Student: How does the starting design sit on its target?

Tutor: It is a nanobody against an Actinomycetota thioredoxin. Every structure and binding effect here is computed, and none is measured.

Target sequence: MIELDAGTFEAAISDGPLLVDFWAPWCRPCKALEPILAELEATVPVAKLNVDDHPGLAARFDVLSIPTVTLFANGEPVSSLLGIRPKAHFTDWLTEVLPAAQVDADS

Starting nanobody: QVQLVESGGGLVQVGGSLRLSCVVSGSILRVNTMGWYRQAPGKRREMVADIDSRGYPIYAGSVKGRFTISRDNAKKTSYLQMNNVKPEDTGVYYCRLRLRRSYWGQGTQVTVSS

Backbone model:
Amino acid sequence: MIELDAGTFEAAISDGPLLVDFWAPWCRPCKALEPILAELEATVPVAKLNVDDHPGLAARFDVLSIPTVTLFANGEPVSSLLGIRPKAHFTDWLTEVLPAAQVDADS
Amino acid sequence: QVQLVESGGGLVQVGGSLRLSCVVSGSILRVNTMGWYRQAPGKRREMVADIDSRGYPIYAGSVKGRFTISRDNAKKTSYLQMNNVKPEDTGVYYCRLRLRRSYWGQGTQVTVSS
């Protein structure tokens, strides 16, 4: 799971779909979410962004609560989920949103 | 365009109950999340509850077991049922709709009195 910073963020979200985990070291639910996200890496690439180190990026993407997991595609946020939750919540969500994120063409 | 209108705020006694509603007007995408945030005087706006398009809710620790968020997709409405309210629940409550960006209502005042 790649850790992003201000220099790598734009390139990382520009390609195909990417889940970005907005987190901080003091956030216990954020740490509890890591094993769930590791399992999701089999389905979609996952990266992390430390909001304490990059508050401007967190603000740009409306991250007002952590953990926040945002799906990006083609440089744009597609959808996000807040808080720690069972893996099934993420897989159900991805089933709904991931097909739209993998289609580039305007429909 | 997309507009959010909160209602149901007002004065409520400690230990009482209040129900907030947020109606979304305009055209919205099927995949969205709705949430409630609050801001007390001199404090930052904080998340209270959030519910995704599938009906999966999450809550701030300070309100778990007392507040319930729900949504009616047909009416494009989110509800926040506030039970056993406390003085610290006083503030302006804002509805939030998350699509690719966030939309906010104007807020509704909730005042908890003894």

Numbering is sequential along each chain. The binder's CDR1 and CDR2 meet the target's Arg85 and the helix carrying His89, Asp92 and Glu96. CDR3 reaches target Asp62 and the strand at Ser80 and Leu82, while framework Tyr37 and Trp104 cover target Leu64. This design is our first reference.

Student: What does the variant V31A/Y56F do?

Tutor: It is predicted to diminish binding. In CDR1, Ala31 gains a backbone hydrogen bond to target Glu96 but loses valine's contact with Val97. In CDR2, Phe56 lies against target Arg85, Pro86 and His89, but lacks the hydroxyl that bonded to Asp92. Either loss could matter.

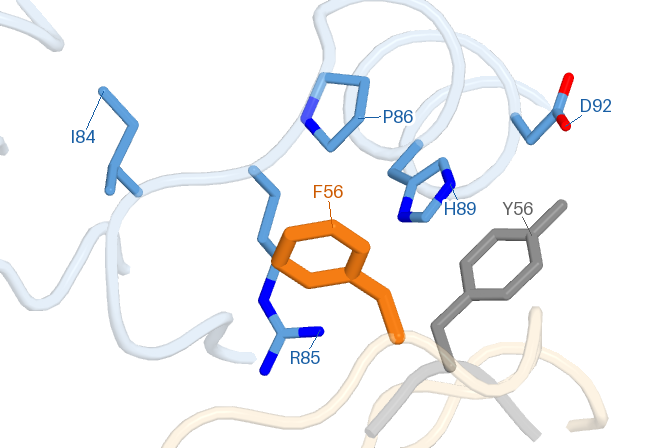
Y56F near target Arg85, His89 and Asp92, with the old side chain gray, the new one orange and target residues blue. Throughout, dashed lines are the polar contacts of just the one model drawn; the text counts only contacts that most of the models share.

Student: And D50E/D52E, in CDR2?

Tutor: Predicted binding is greatly reduced, with no reliable pose. In the reference, Asp50 touches target Leu82, and Asp52 touches Leu81 and forms a salt bridge with Arg85. Glutamate preserves charge, so the extra length may be the problem.

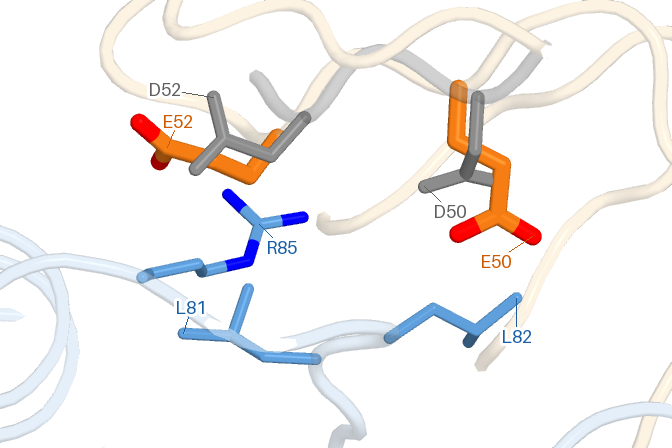
D50E/D52E beside target Leu81, Leu82 and Arg85.

Student: What about R54E/R98V?

Tutor: The modelled interface deteriorates badly, leaving the placement uncertain. Arg54 paired with target Glu96, and CDR3's Arg98 hydrogen-bonded to Ser80. Glu54 would face acidic Asp92 and Glu96, so repulsion is plausible, though the changes are not separated.

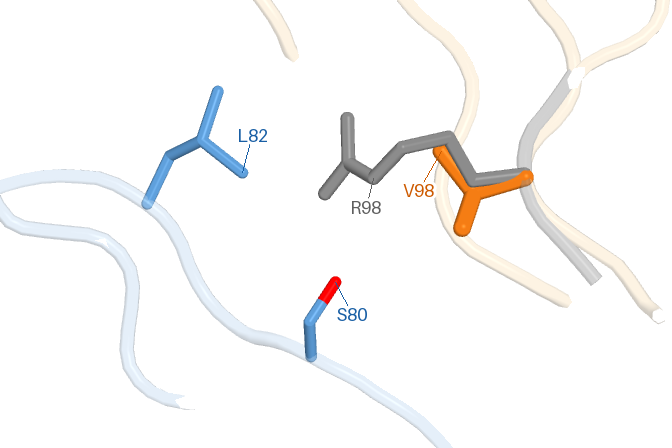
R98V overlaid on the reference pose, near target Ser80 and Leu82.

Student: How does D50M/S102R fare?

Tutor: It is expected to reduce affinity sharply, and no dependable complex emerges. Asp50 lay against target Leu82, and CDR3's Ser102 grazed Asp62. Both replacements look chemically compatible with those neighbours, but their bulk may not fit.

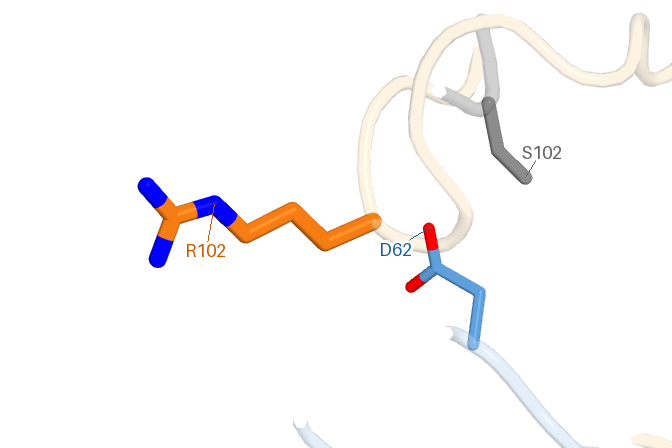
S102R overlaid on the reference pose, near target Asp62.

Student: And D52N alone?

Tutor: That is predicted to be very harmful, with no convincing pose. Asparagine keeps aspartate's size but drops its charge, suggesting that the salt bridge to target Arg85 matters.

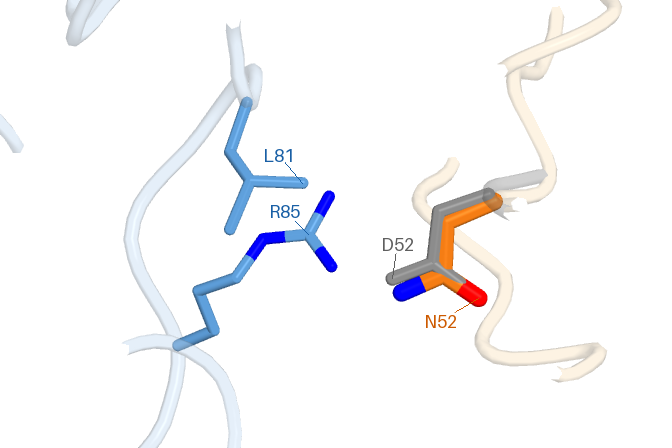
D52N overlaid on the reference pose, near target Leu81 and Arg85.

Student: What happens with Y56L?

Tutor: Predicted binding is strongly reduced, and the pose becomes uncertain. Leucine offers neither the flat ring that rested on target His89 nor the hydroxyl that reached Asp92.

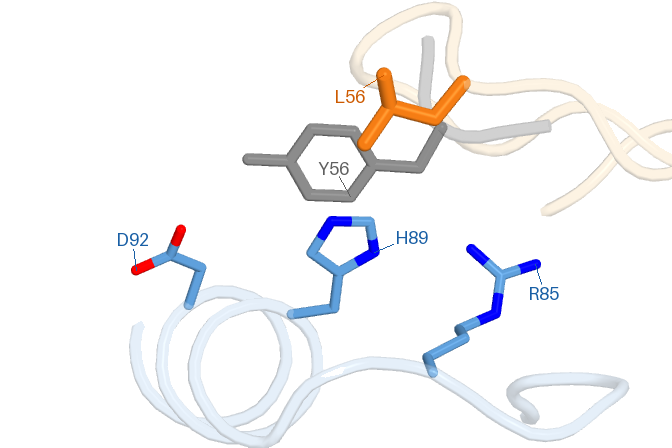
Y56L near target Arg85, His89 and Asp92.

Student: And S53Y, in CDR2?

Tutor: It is predicted to boost binding. Ser53 had no consistent partner, whereas tyrosine reaches target Glu96, probably covering more of the helix. This variant becomes the reference.

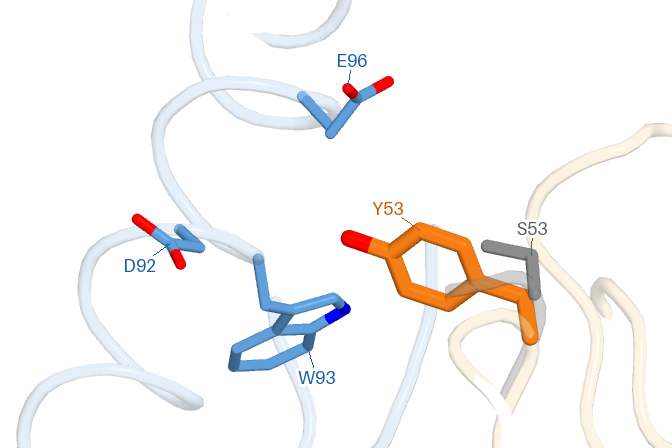
S53Y facing target Asp92, Trp93 and Glu96.

Student: What about Y53S/L99G?

Tutor: The modelled interface deteriorates considerably. Ser53 gives up the contact with target Glu96. In CDR3, Leu99 only brushed Val78, and glycine brushes Val78 and Ser79, though it may also loosen the loop.

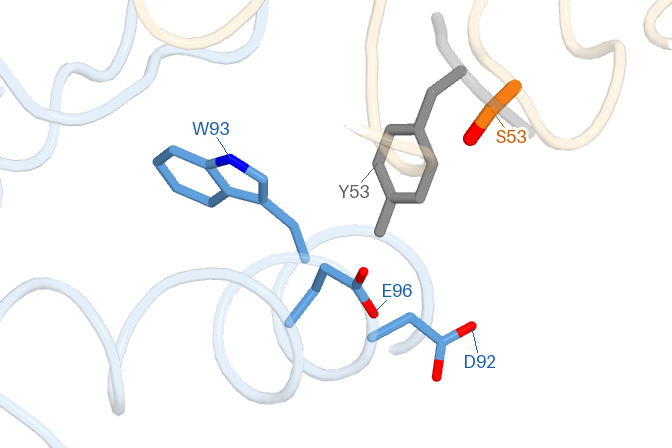
Y53S facing target Asp92, Trp93 and Glu96.

Student: How does I58Q/R98L do?

Tutor: This pair is expected to enhance affinity. In CDR2, Ile58 leaned on target Arg85; glutamine instead hydrogen-bonds to the Leu82 backbone and touches Gly83. Leu98 gives up arginine's bonds to Ser80 but stays against Leu82, a natural hydrophobic partner. Elsewhere, binder Ser102 gains a backbone bond to target Asp62, while Asp50 and Tyr53 lose their close contacts. Neither change can take sole credit, and both join the reference.

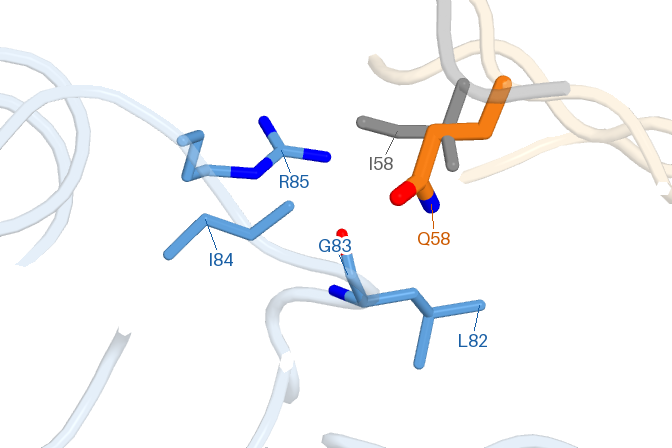
I58Q near target Leu82, Gly83 and Arg85.

Student: And Y56S?

Tutor: It is predicted to diminish binding greatly. Serine hydrogen-bonds to target Arg85, and binder Asp50 gains a salt bridge there, but the ring's packing on Arg85 and His89 disappears. The new polar contacts apparently cannot replace it.

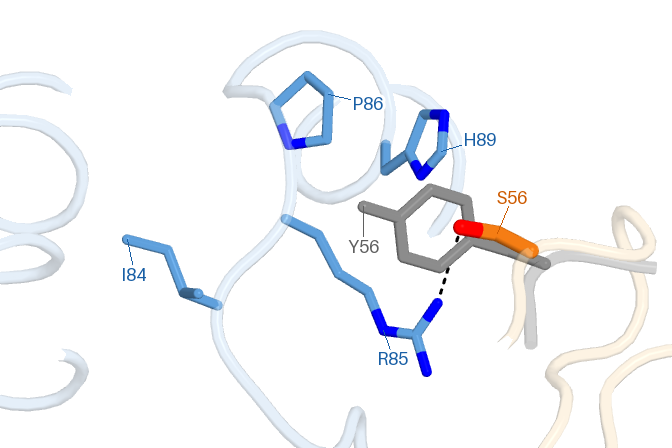
Y56S near target Arg85, Pro86 and His89.

Student: What does Y53R do?

Tutor: Predicted binding is much reduced, with no trustworthy pose. Tyr53 only skims target Asp92, Trp93 and Glu96 in this reference, and arginine would seem to suit those acids. The contacts do not explain the result.

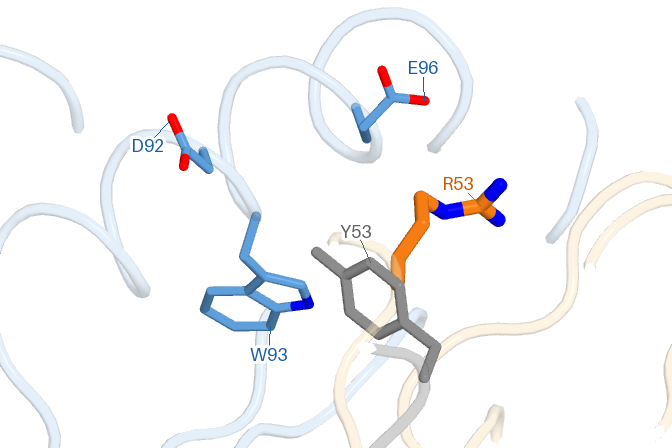
Y53R facing target Asp92, Trp93 and Glu96.

Student: And Y56R/L99G?

Tutor: The pair is predicted to be very harmful, and no placement is secure. It replaces the ring lying on target Arg85 and His89 with a positive charge that Arg85 may repel. Gly99 could also make CDR3 too flexible.

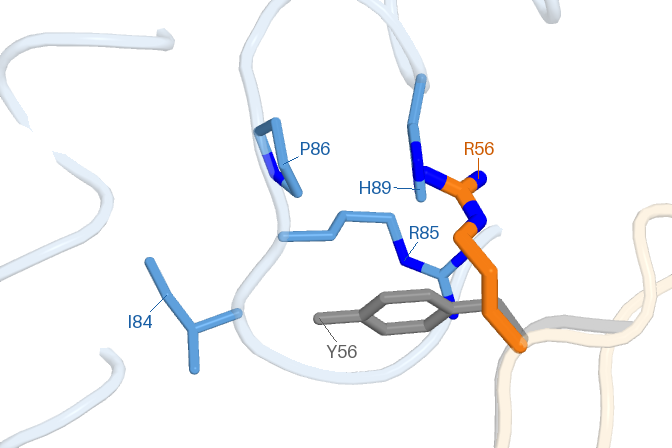
Y56R overlaid on the reference pose, near target Arg85 and His89.

Student: What about R30I/R101V?

Tutor: The modelled interface deteriorates severely, without a settled pose. CDR1's Arg30 formed a salt bridge with target Glu96, which isoleucine cannot do, while CDR3's Arg101 scarcely reached Asp62. The lost bridge is a plausible but unisolated cause.

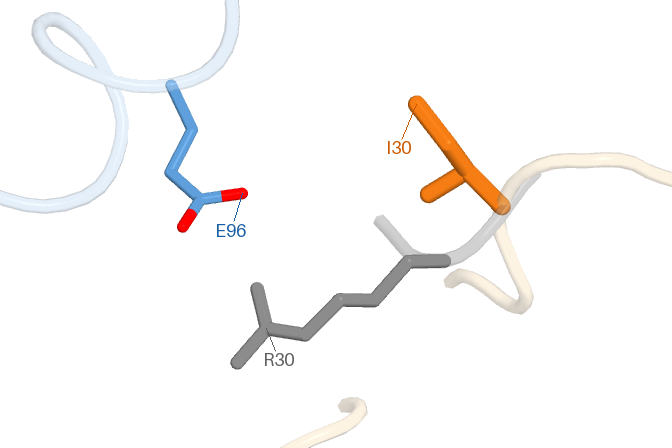
R30I overlaid on the reference pose, near target Glu96.

Student: How does R54F fare?

Tutor: It is expected to reduce affinity. Phenylalanine rests against target Asp92 and Trp93 but gives up arginine's salt bridge with Asp92. This acidic stretch seems to prefer a positive charge at binder position 54.

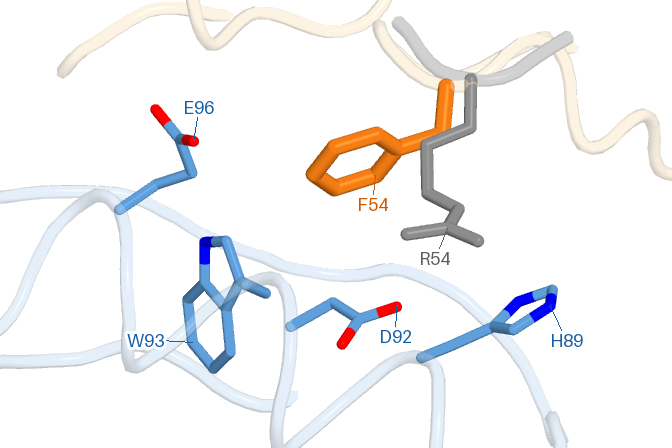
R54F near target Asp92, Trp93 and Glu96.

Student: And Y53L/R96Y?

Tutor: Predicted binding is heavily reduced, and the pose is unreliable. Tyr53 lightly touched the target helix, and CDR3's Arg96 hydrogen-bonded to the backbone of target Asp62. Tyrosine may be unable to reproduce that bond, although either change could be responsible.

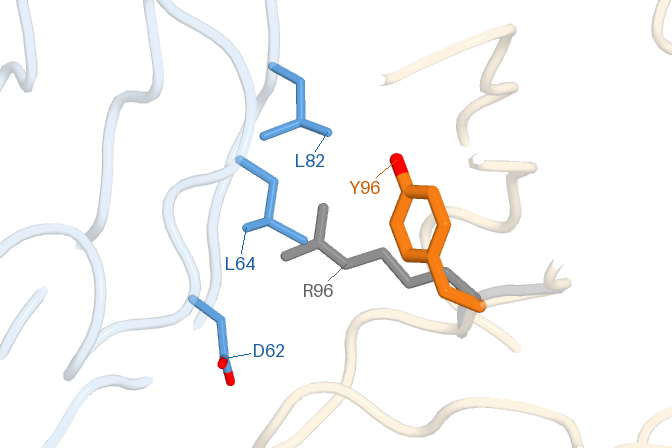
R96Y overlaid on the reference pose, near target Asp62, Leu64 and Leu82.

Student: What happens with M34I, in CDR1?

Tutor: It is predicted to diminish binding markedly, though neither residue steadily touches the target. Binder Arg30 and Val31 gain backbone bonds to target Glu96, but Val31 leaves Val97 for Trp93, and Gln58 and Leu98 lose their contacts with Leu82. Position 34 probably supports the loops from within.

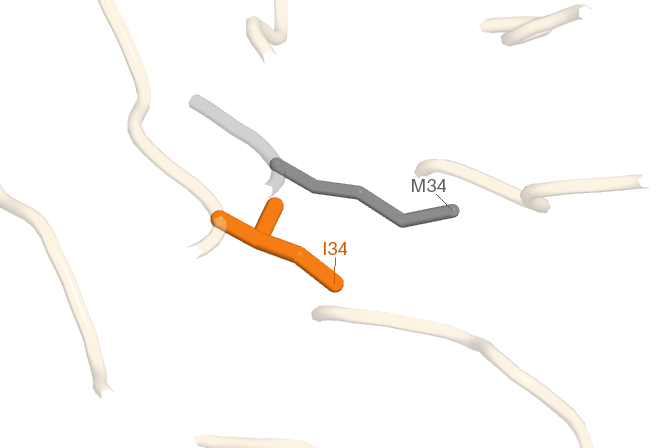
M34I, with no target residue close enough to be drawn.

Student: And L99D/R101G?

Tutor: The modelled interface improves. Asp99, like leucine, only grazes the target strand around Val78 and Ser79, and Gly101 drops a faint contact with Asp62. Elsewhere, binder Tyr53 returns to target Glu96, and Arg54 bonds to the His89 backbone, though it also nears the like-charged Arg85. Binder Ser102 loses its backbone bond to Asp62. The benefit may be indirect, through loop shape or overall charge. Both changes enter the reference.

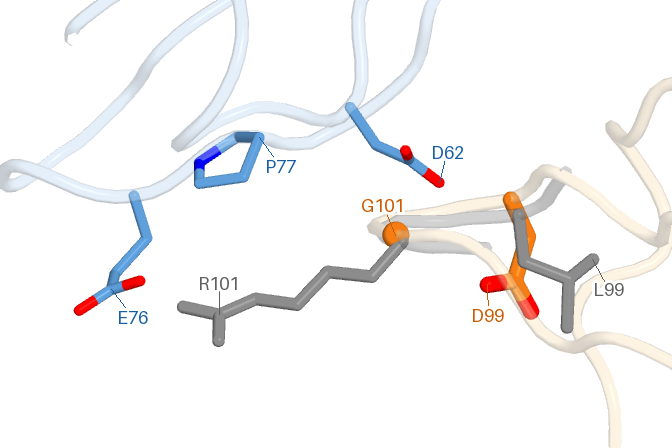
L99D/R101G near target Asp62, Glu76 and Pro77.

Student: What about V31L/L98G?

Tutor: It is predicted to be very harmful, with no credible pose. Val31 fitted against target Val97, and Leu98 against Ser80 and Leu82. Leucine may crowd the first site, while glycine leaves the second uncovered.

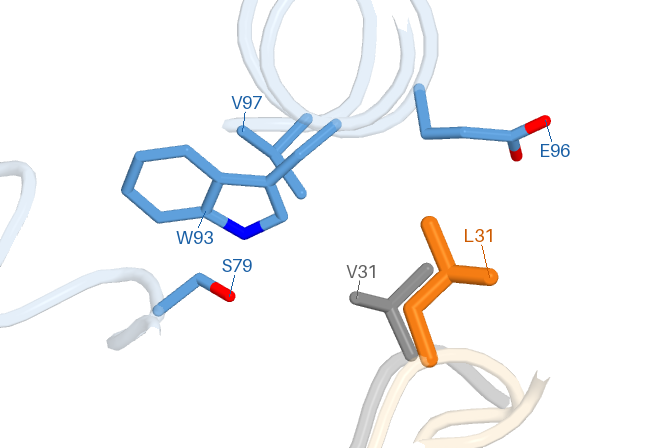
V31L overlaid on the reference pose, near target Trp93, Glu96 and Val97.

Student: Which design is best overall?

Tutor: The one carrying S53Y/I58Q/R98L/L99D/R101G. Its predicted binding is greatly improved over the start, and its interface is modelled with confidence.

Final nanobody: QVQLVESGGGLVQVGGSLRLSCVVSGSILRVNTMGWYRQAPGKRREMVADIDYRGYPQYAGSVKGRFTISRDNAKKTSYLQMNNVKPEDTGVYYCRLLDRGSYWGQGTQVTVSS

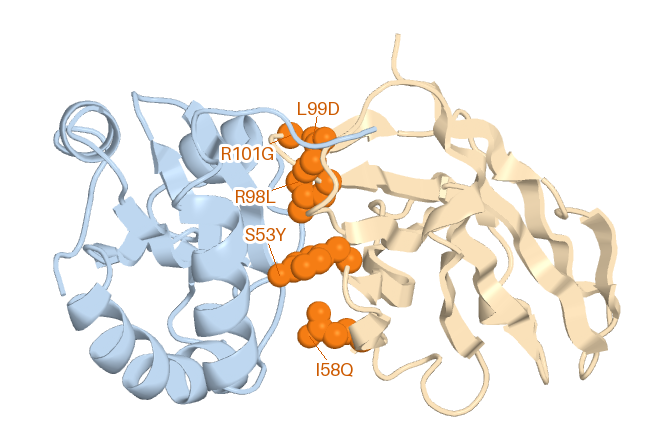
The final complex, with the target pale blue, the binder pale orange and side chains that differ from the start as orange spheres.

Student: So what does this target want from a binder?

Tutor: The predictions favor matched charges: binder Asp52 against target Arg85, Arg54 against Asp92 and, less certainly, Arg30 against Glu96 and Arg96 against Asp62. They favor tyrosine at 56, lying on Arg85 and His89, and at 53, beside Glu96. Gln58 and Leu98, supported as a pair, engage target Leu82 through its backbone and side chain respectively. Hydrophobic contacts complete the site, with Val31 on target Val97 and Tyr37 and Trp104 on Leu64. Asp99 with Gly101 is also favored, despite little direct contact.

The predictions argue against neutralizing Asp52 or Arg54, lengthening Asp50 and Asp52 together, removing the ring at 56, putting arginine at 53, or swapping Met34 for isoleucine. Variants with glycine at 98 or 99 also fare poorly, though each includes another change.